Designing a nanobody against an Arabidopsis lectin domain

The target is the bulb-type lectin domain of At1g61610, a putative G-type lectin S-receptor-like serine/threonine-protein kinase from Arabidopsis thaliana.

Target sequence: SNSFTRNHTIREGDSLISEDESFELGFFTPKNSTLRYVGIWYKNIEPQTVVWVANREKPLLDHKGALKIADDGNLVIVNGQNETIWSTNVEPESNNTVAVLFKTGDLVLCSDSDRRKWYWES

Starting nanobody, numbered sequentially along the chain: EVQLLESGGGEVQPGGSLRLSCAASGSTEPVLGESWYRQAPGKQREWVSTIFPNGNTFYAESVKGRFTISRDNAKNTLYLQMSSLRAEDTAVYYCARKTISPGPIPDTKRYWGQGTLVTVKP

This is the structural model for those sequences.
């Protein structure tokens, strides 16, 4: 799947895969680290080559984090204590939003009713 | 810091052609991708096209077949060749560049130009 809405949560072991299967979004730990991040990488390239990191400034300390759409329509990362550690911090016109991983490797937060209406991009 | 400067905008008749240029200067960080966006008055910015360093190109459905993105590496310049222009193509066109500071937790940044106006008039 390349997208998700408020009815879904992306957790450890889950991922988004772009339609052309070039990019993958999920949780990862960098080499020589114990910290956990949400990022986008090239799906079929070894070694893993990360092209974007969401919570770059505030890592997760364990594997209990989640990527979800909050009640206000923003895309957020929460930790195992349900504390928001990263957010798109936009003001969508409606909380009916969708997160989409495009074949360009960009993650986009847009209106679910009109996906041409982009609120945020990675 | 990357600086982007668009040029080539102007007035054109329906069915006409224009070529936009985006000269880049400043930072030498690796480029992840380069894009054109546009924004019509009173509307949200809309993605138009992206080119990657490997030469792969992608287009919004509304411009596919009419617009061509390209770049000149020697001149560090991004182009958008627009043909078969229509009234709905009237917008300020912005170029954008994504760069990456490589590493296990890469820092990806997006830079924007100041825009160049394209007006398609009957």

All structures and outcomes here are computed predictions, and none has been confirmed by experiment.

In this binder, P104A and I105Q together are predicted to reduce binding sharply. In the starting design, our first reference, Ile105 of the CDR3 loop nestles among the target's Pro30, Tyr37, Val53 and Arg56, and its backbone hydrogen-bonds to Arg56. The binder's Pro104 only grazes target Phe28 and Pro30. The variant cannot be placed reliably on the target. A polar glutamine may suit the isoleucine's largely nonpolar surroundings poorly, though the two changes cannot be separated.

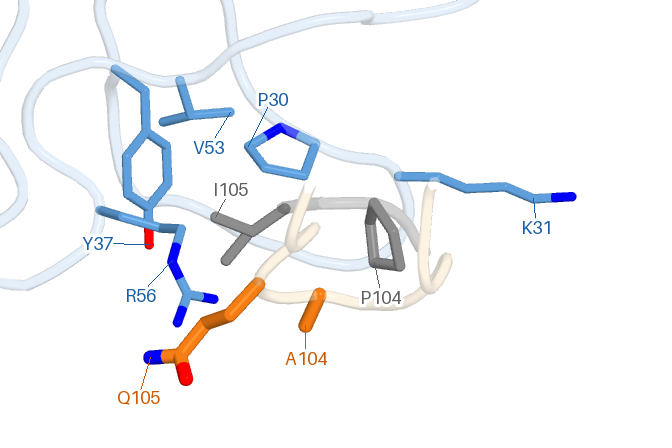
P104A and I105Q near target Pro30, Tyr37, Val53 and Arg56, with old side chains gray, new ones orange and target residues blue. In every panel, a dashed line is a polar contact in that particular model; only those that persist from model to model count as bonds in the text.

Our model suggests that I100Y with D107Q greatly hinders recognition of the target. Both CDR3 positions keep their target partners, Val51 for residue 100 and Arg56 for residue 107. Elsewhere, despite some new contacts, hydrogen bonds disappear between binder Tyr37 and target Glu121, and between the binder's Pro106 backbone and target Arg56. The bulkier tyrosine may nudge the binder out of position, but either change could contribute.

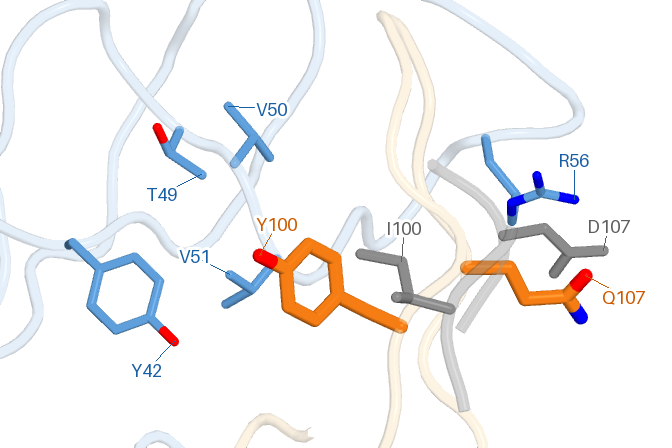
I100Y and D107Q with target Tyr42, Val50, Val51 and Arg56.

The D107L variant seems, by prediction, to bind about as strongly as the reference, and it is not kept. Leucine rests against target Arg56 as aspartate does, which suggests that this contact does not need a negative charge.

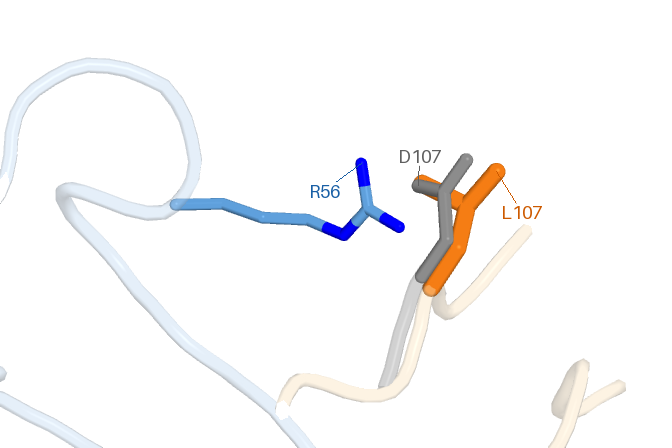
D107L beside target Arg56.

With P104V, the modelled binder appears to hold the target less tightly. Valine makes fuller contact with target Pro30 than proline does, so the local contacts do not explain the drop. Proline's ring restricts the backbone and may help shape CDR3, which would also fit the result of the design containing P104A.

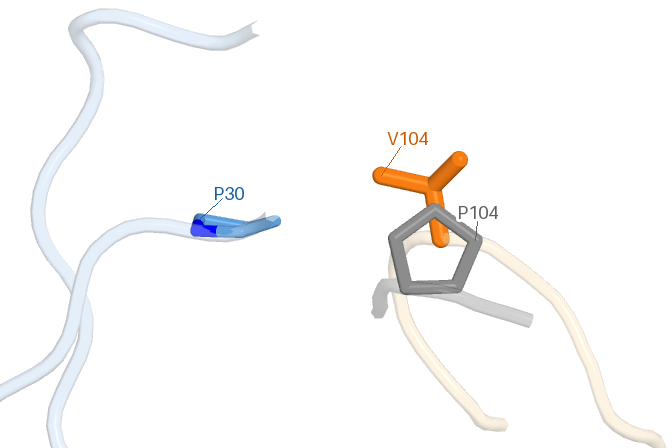
P104V beside target Pro30.

On this prediction, F58H would make binding stronger, and this design becomes the reference. In CDR2, Phe58 lies against target Lys103 and Thr104, whereas histidine touches only Lys103. A smaller, more polar ring may suit this polar loop, although no new contact accounts for the gain.

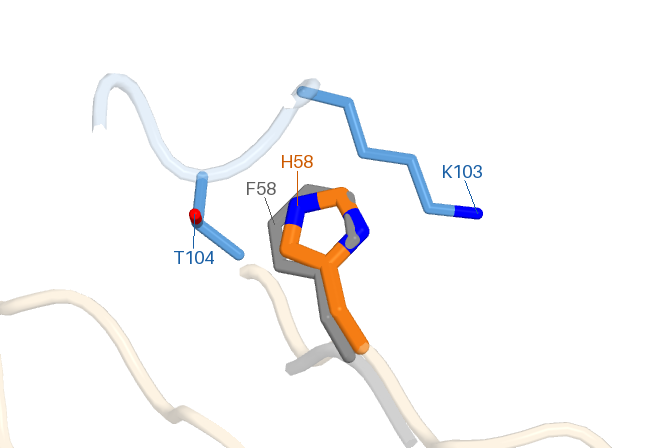
F58H with target Lys103 and Thr104.

Once R110Y is in the sequence, affinity is expected to be far lower. Arg110, in CDR3, forms salt bridges with target Asp106 and Glu121 and a hydrogen bond to the backbone of target Ser122. With tyrosine, no dependable bound arrangement emerges. A neutral ring cannot form those salt bridges, so the loss of charge at this acidic patch is a likely cause.

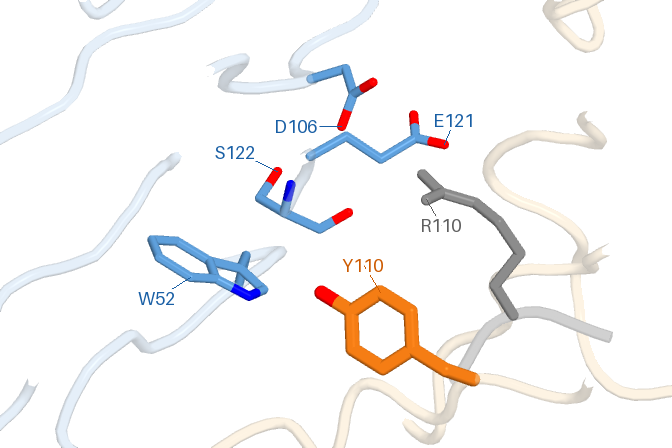
R110Y with target Trp52, Asp106, Glu121 and Ser122.

In this binder, E34D plus D107L gives predicted binding a slight boost, and both changes carry forward. Residue 34, in CDR1, has no lasting contact with the target in either form, and residue 107 stays against target Arg56. D107L alone is neutral in the starting design, which hints at a role for E34D or the combination, but the contacts offer no explanation.

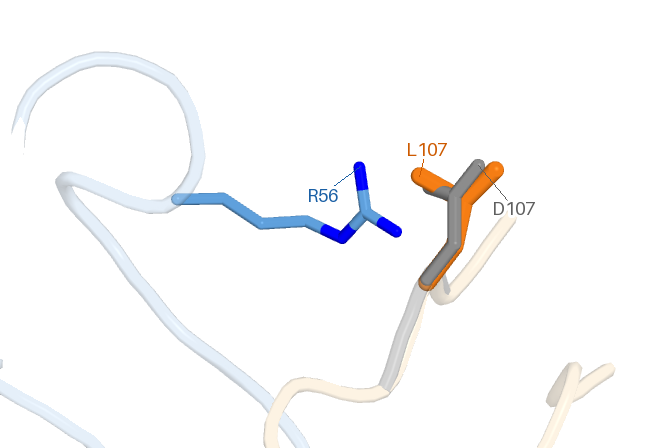
D107L next to target Arg56.

Our model suggests that the reversal H58F slightly hinders recognition, so histidine stays. Phenylalanine reaches target Thr104 as well as Lys103, but the binder's Trp47 and Thr50 lose touch with Thr104, and its Gln44 with target Lys117. The larger ring may gain its contact at the expense of others.

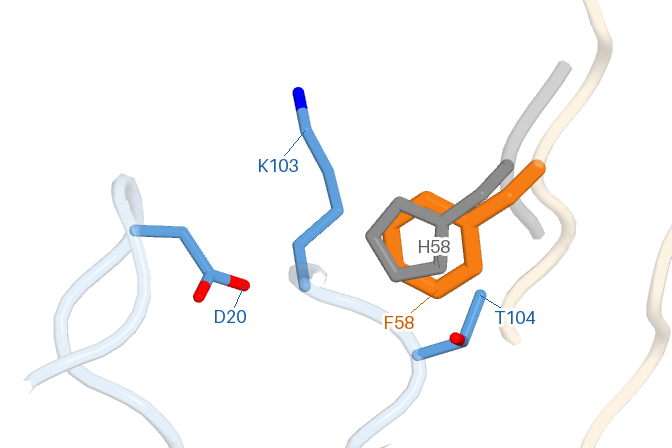
H58F with target Asp20, Lys103 and Thr104.

It seems from the prediction that the T108M variant binds less strongly than the reference. Both side chains at this CDR3 position lean on target Trp52, but the surrounding contacts shift. Among the gains is a salt bridge from binder Arg45 to target Glu121, while binder Trp47 and Thr50 part from target Trp118 and Thr104, respectively. Methionine may be too long to fit without disturbing the interface.

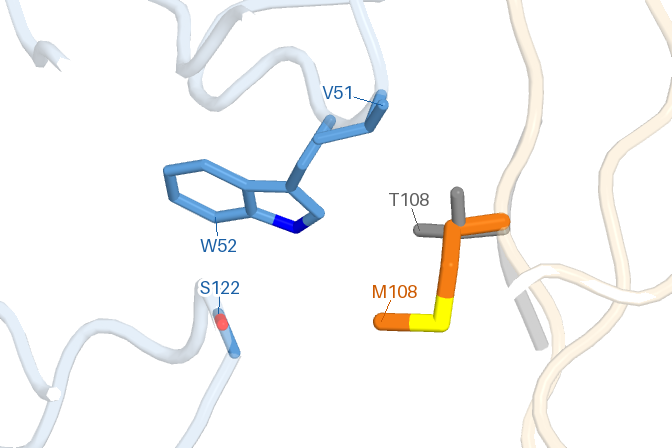
T108M with target Val51, Trp52 and Ser122.

With F52Q, the modelled binder appears to grip slightly more tightly, making this the new reference. In CDR2, Phe52 sits against target Phe23 and Thr104, and glutamine trades those contacts for a hydrogen bond to the Thr104 backbone. Binder His58 now also reaches Thr104, and binder Lys98 hydrogen-bonds to the backbone of target Ser122. The binder's Lys64 is no longer close to the target's Lys103, so reduced repulsion may contribute too.

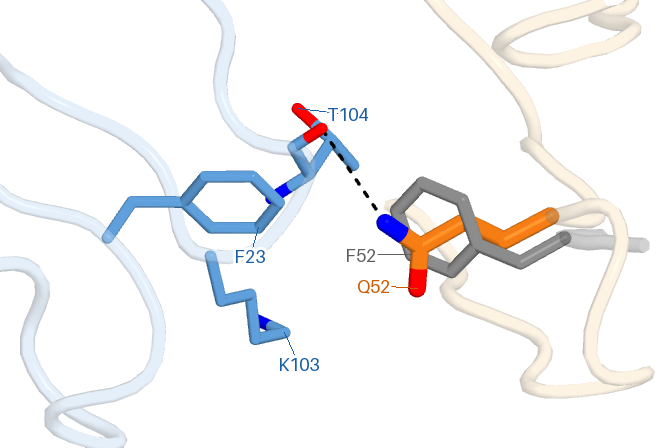
F52Q with target Phe23, Lys103 and Thr104.

On this prediction, H58F in the Gln52 background would make binding much the same, and the reference keeps histidine. Either ring touches target Lys103 and Thr104, although with phenylalanine the binder's Ile105 loses its packing against target Val53 and Arg56. Histidine's advantage apparently depends on its neighbours.

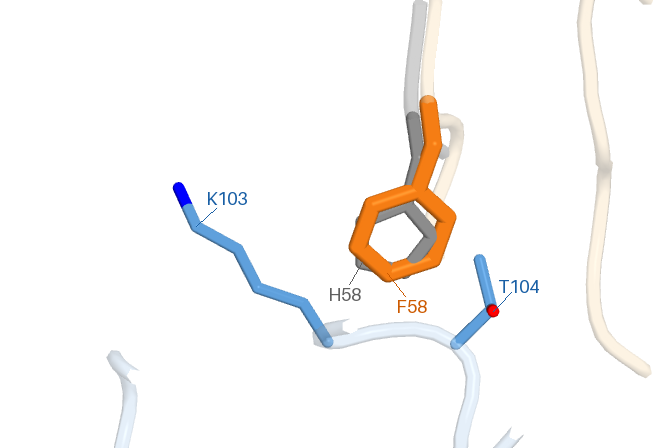
H58F beside target Lys103 and Thr104.

Once D34M and H58F are in the sequence, computed affinity is essentially unchanged, and neither is kept. Met34, like aspartate, finds no steady partner on the target, while Phe58 retains the contacts with target Lys103 and Thr104. Binder Ile105 loosens from target Pro30, Val53 and Arg56, and the contacts do not reveal why this costs so little.

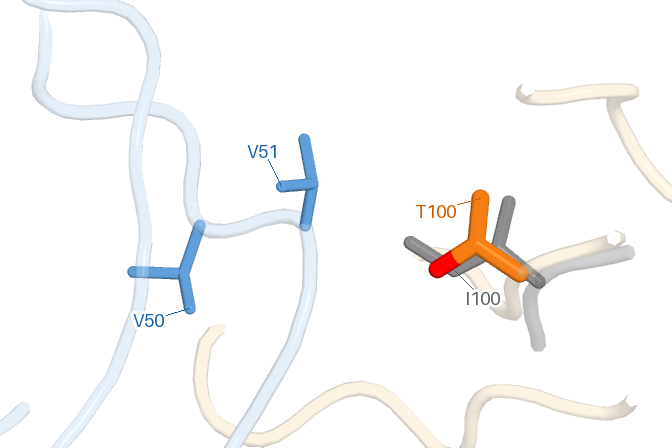

I100T with target Val50 and Val51.In this binder, I100T, which is tried just before the D34M and H58F pair and against the same reference, is predicted to reduce binding. Ile100 sits snugly against target Val51, whereas the smaller, more polar threonine only brushes it. New contacts elsewhere, including a hydrogen bond from binder Gln52 to the backbone of target Lys103, do not compensate. Alongside the design containing I100Y, this suggests that a medium-sized hydrophobic side chain fits best. The reference stays as it is through both designs.



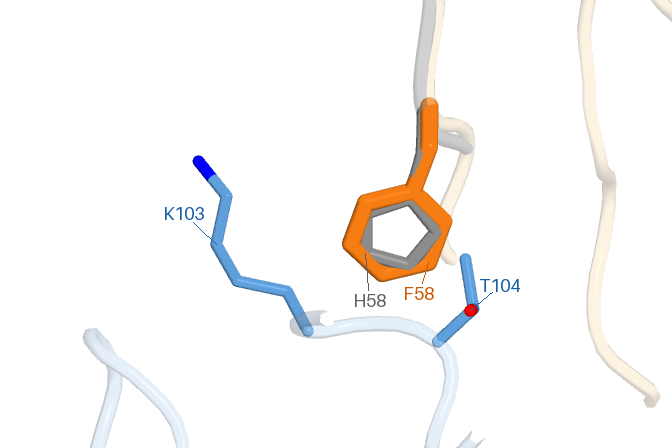
H58F, from the design pairing it with D34M, with target Lys103 and Thr104.

Our model suggests that Q52L with N56A slightly enhances recognition, and both CDR2 changes join the reference. Leucine gives up the hydrogen bond to the backbone of target Thr104 and rests against that residue instead. Position 56 has no steady target contact before or after. The hydrogen bond looks dispensable, but neither change can take the credit alone.

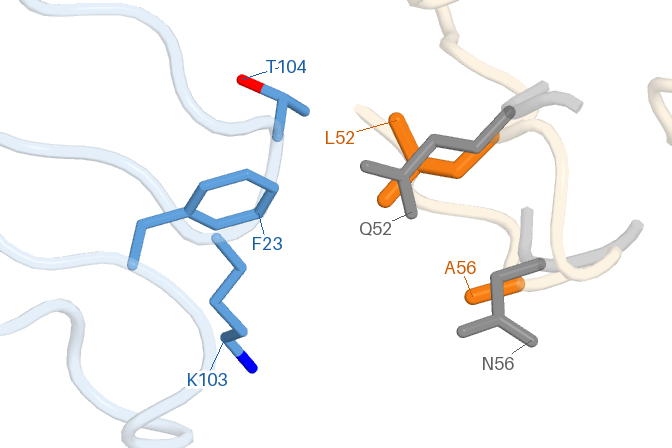
Q52L and N56A with target Phe23, Lys103 and Thr104.

The variant with H58R and T108F seems, by prediction, to bind far less strongly than the reference. His58 adjoins target Lys103 and Thr104, while Thr108 touches target Trp52 and hydrogen-bonds to the backbone of target Val51. The variant has no trustworthy placement. Arginine could repel Lys103, and phenylalanine could crowd a site where methionine also fares poorly.

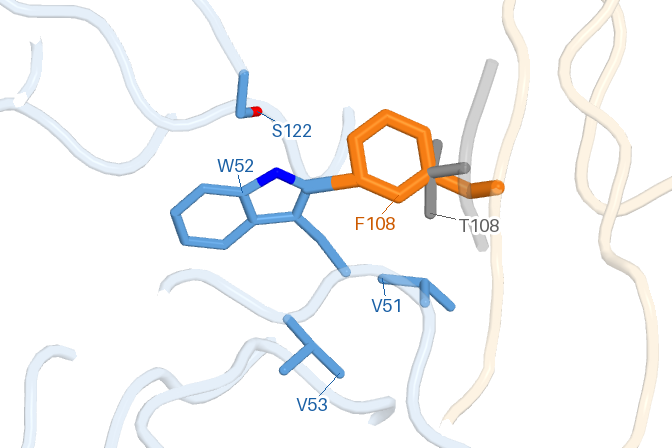
T108F with target Val51, Trp52, Val53 and Ser122.

With L107E, the modelled binder appears to hold on about as tightly, and leucine stays. Glutamate lies along target Arg56 without forming a salt bridge, again suggesting that charge matters little here.

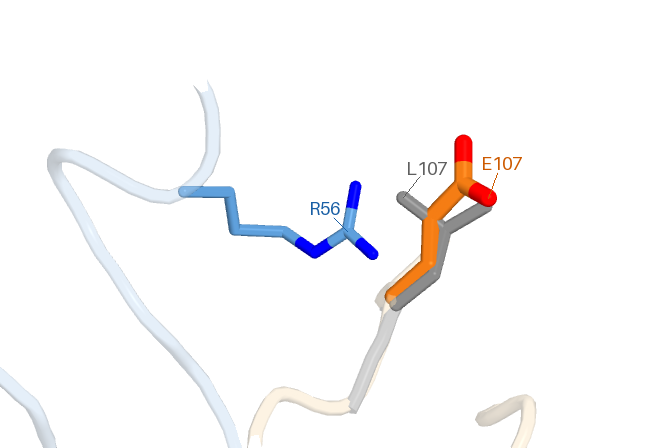
L107E beside target Arg56.

The best design overall carries E34D, F52L, N56A, F58H and D107L. It has a confidently modelled interface and is predicted to bind far better than the start.

Final sequence: EVQLLESGGGEVQPGGSLRLSCAASGSTEPVLGDSWYRQAPGKQREWVSTILPNGATHYAESVKGRFTISRDNAKNTLYLQMSSLRAEDTAVYYCARKTISPGPIPLTKRYWGQGTLVTVKP

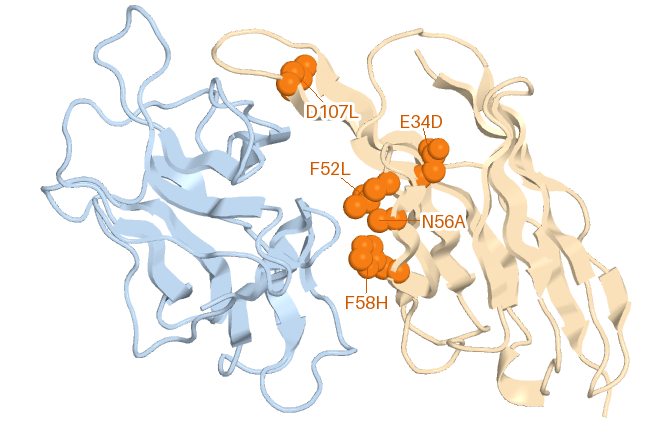
The final complex, with the target pale blue, the binder pale orange and side chains that differ from the start as orange spheres.

Against this target, the predictions favor keeping the core of CDR3. Binder Arg110 and Lys98 supply positive charge to target Asp106, with Arg110 also pairing with Glu121. Hydrophobic Ile100, Ile105 and Pro106 cover the target's Val50, Val51, Val53 and Pro30, and the loop's backbone hydrogen-bonds to target Arg56. Proline is preferred at binder position 104 and a small threonine at 108, while 107 accepts leucine or an acidic residue. In the final model, binder Leu32, Tyr37 and Trp47 also meet target Val51, Glu121 and Trp118, respectively, though no change tests them.

Facing the target's Lys103 and Thr104, the predictions favor histidine at binder position 58 in some backgrounds and, slightly, glutamine at 52 or leucine there paired with Ala56. They argue against removing the charge at 110, enlarging 108 or shrinking 100 to threonine. Less certainly, because the evidence comes from paired changes, they also disfavor tyrosine at 100, glutamine at 105 and arginine at 58.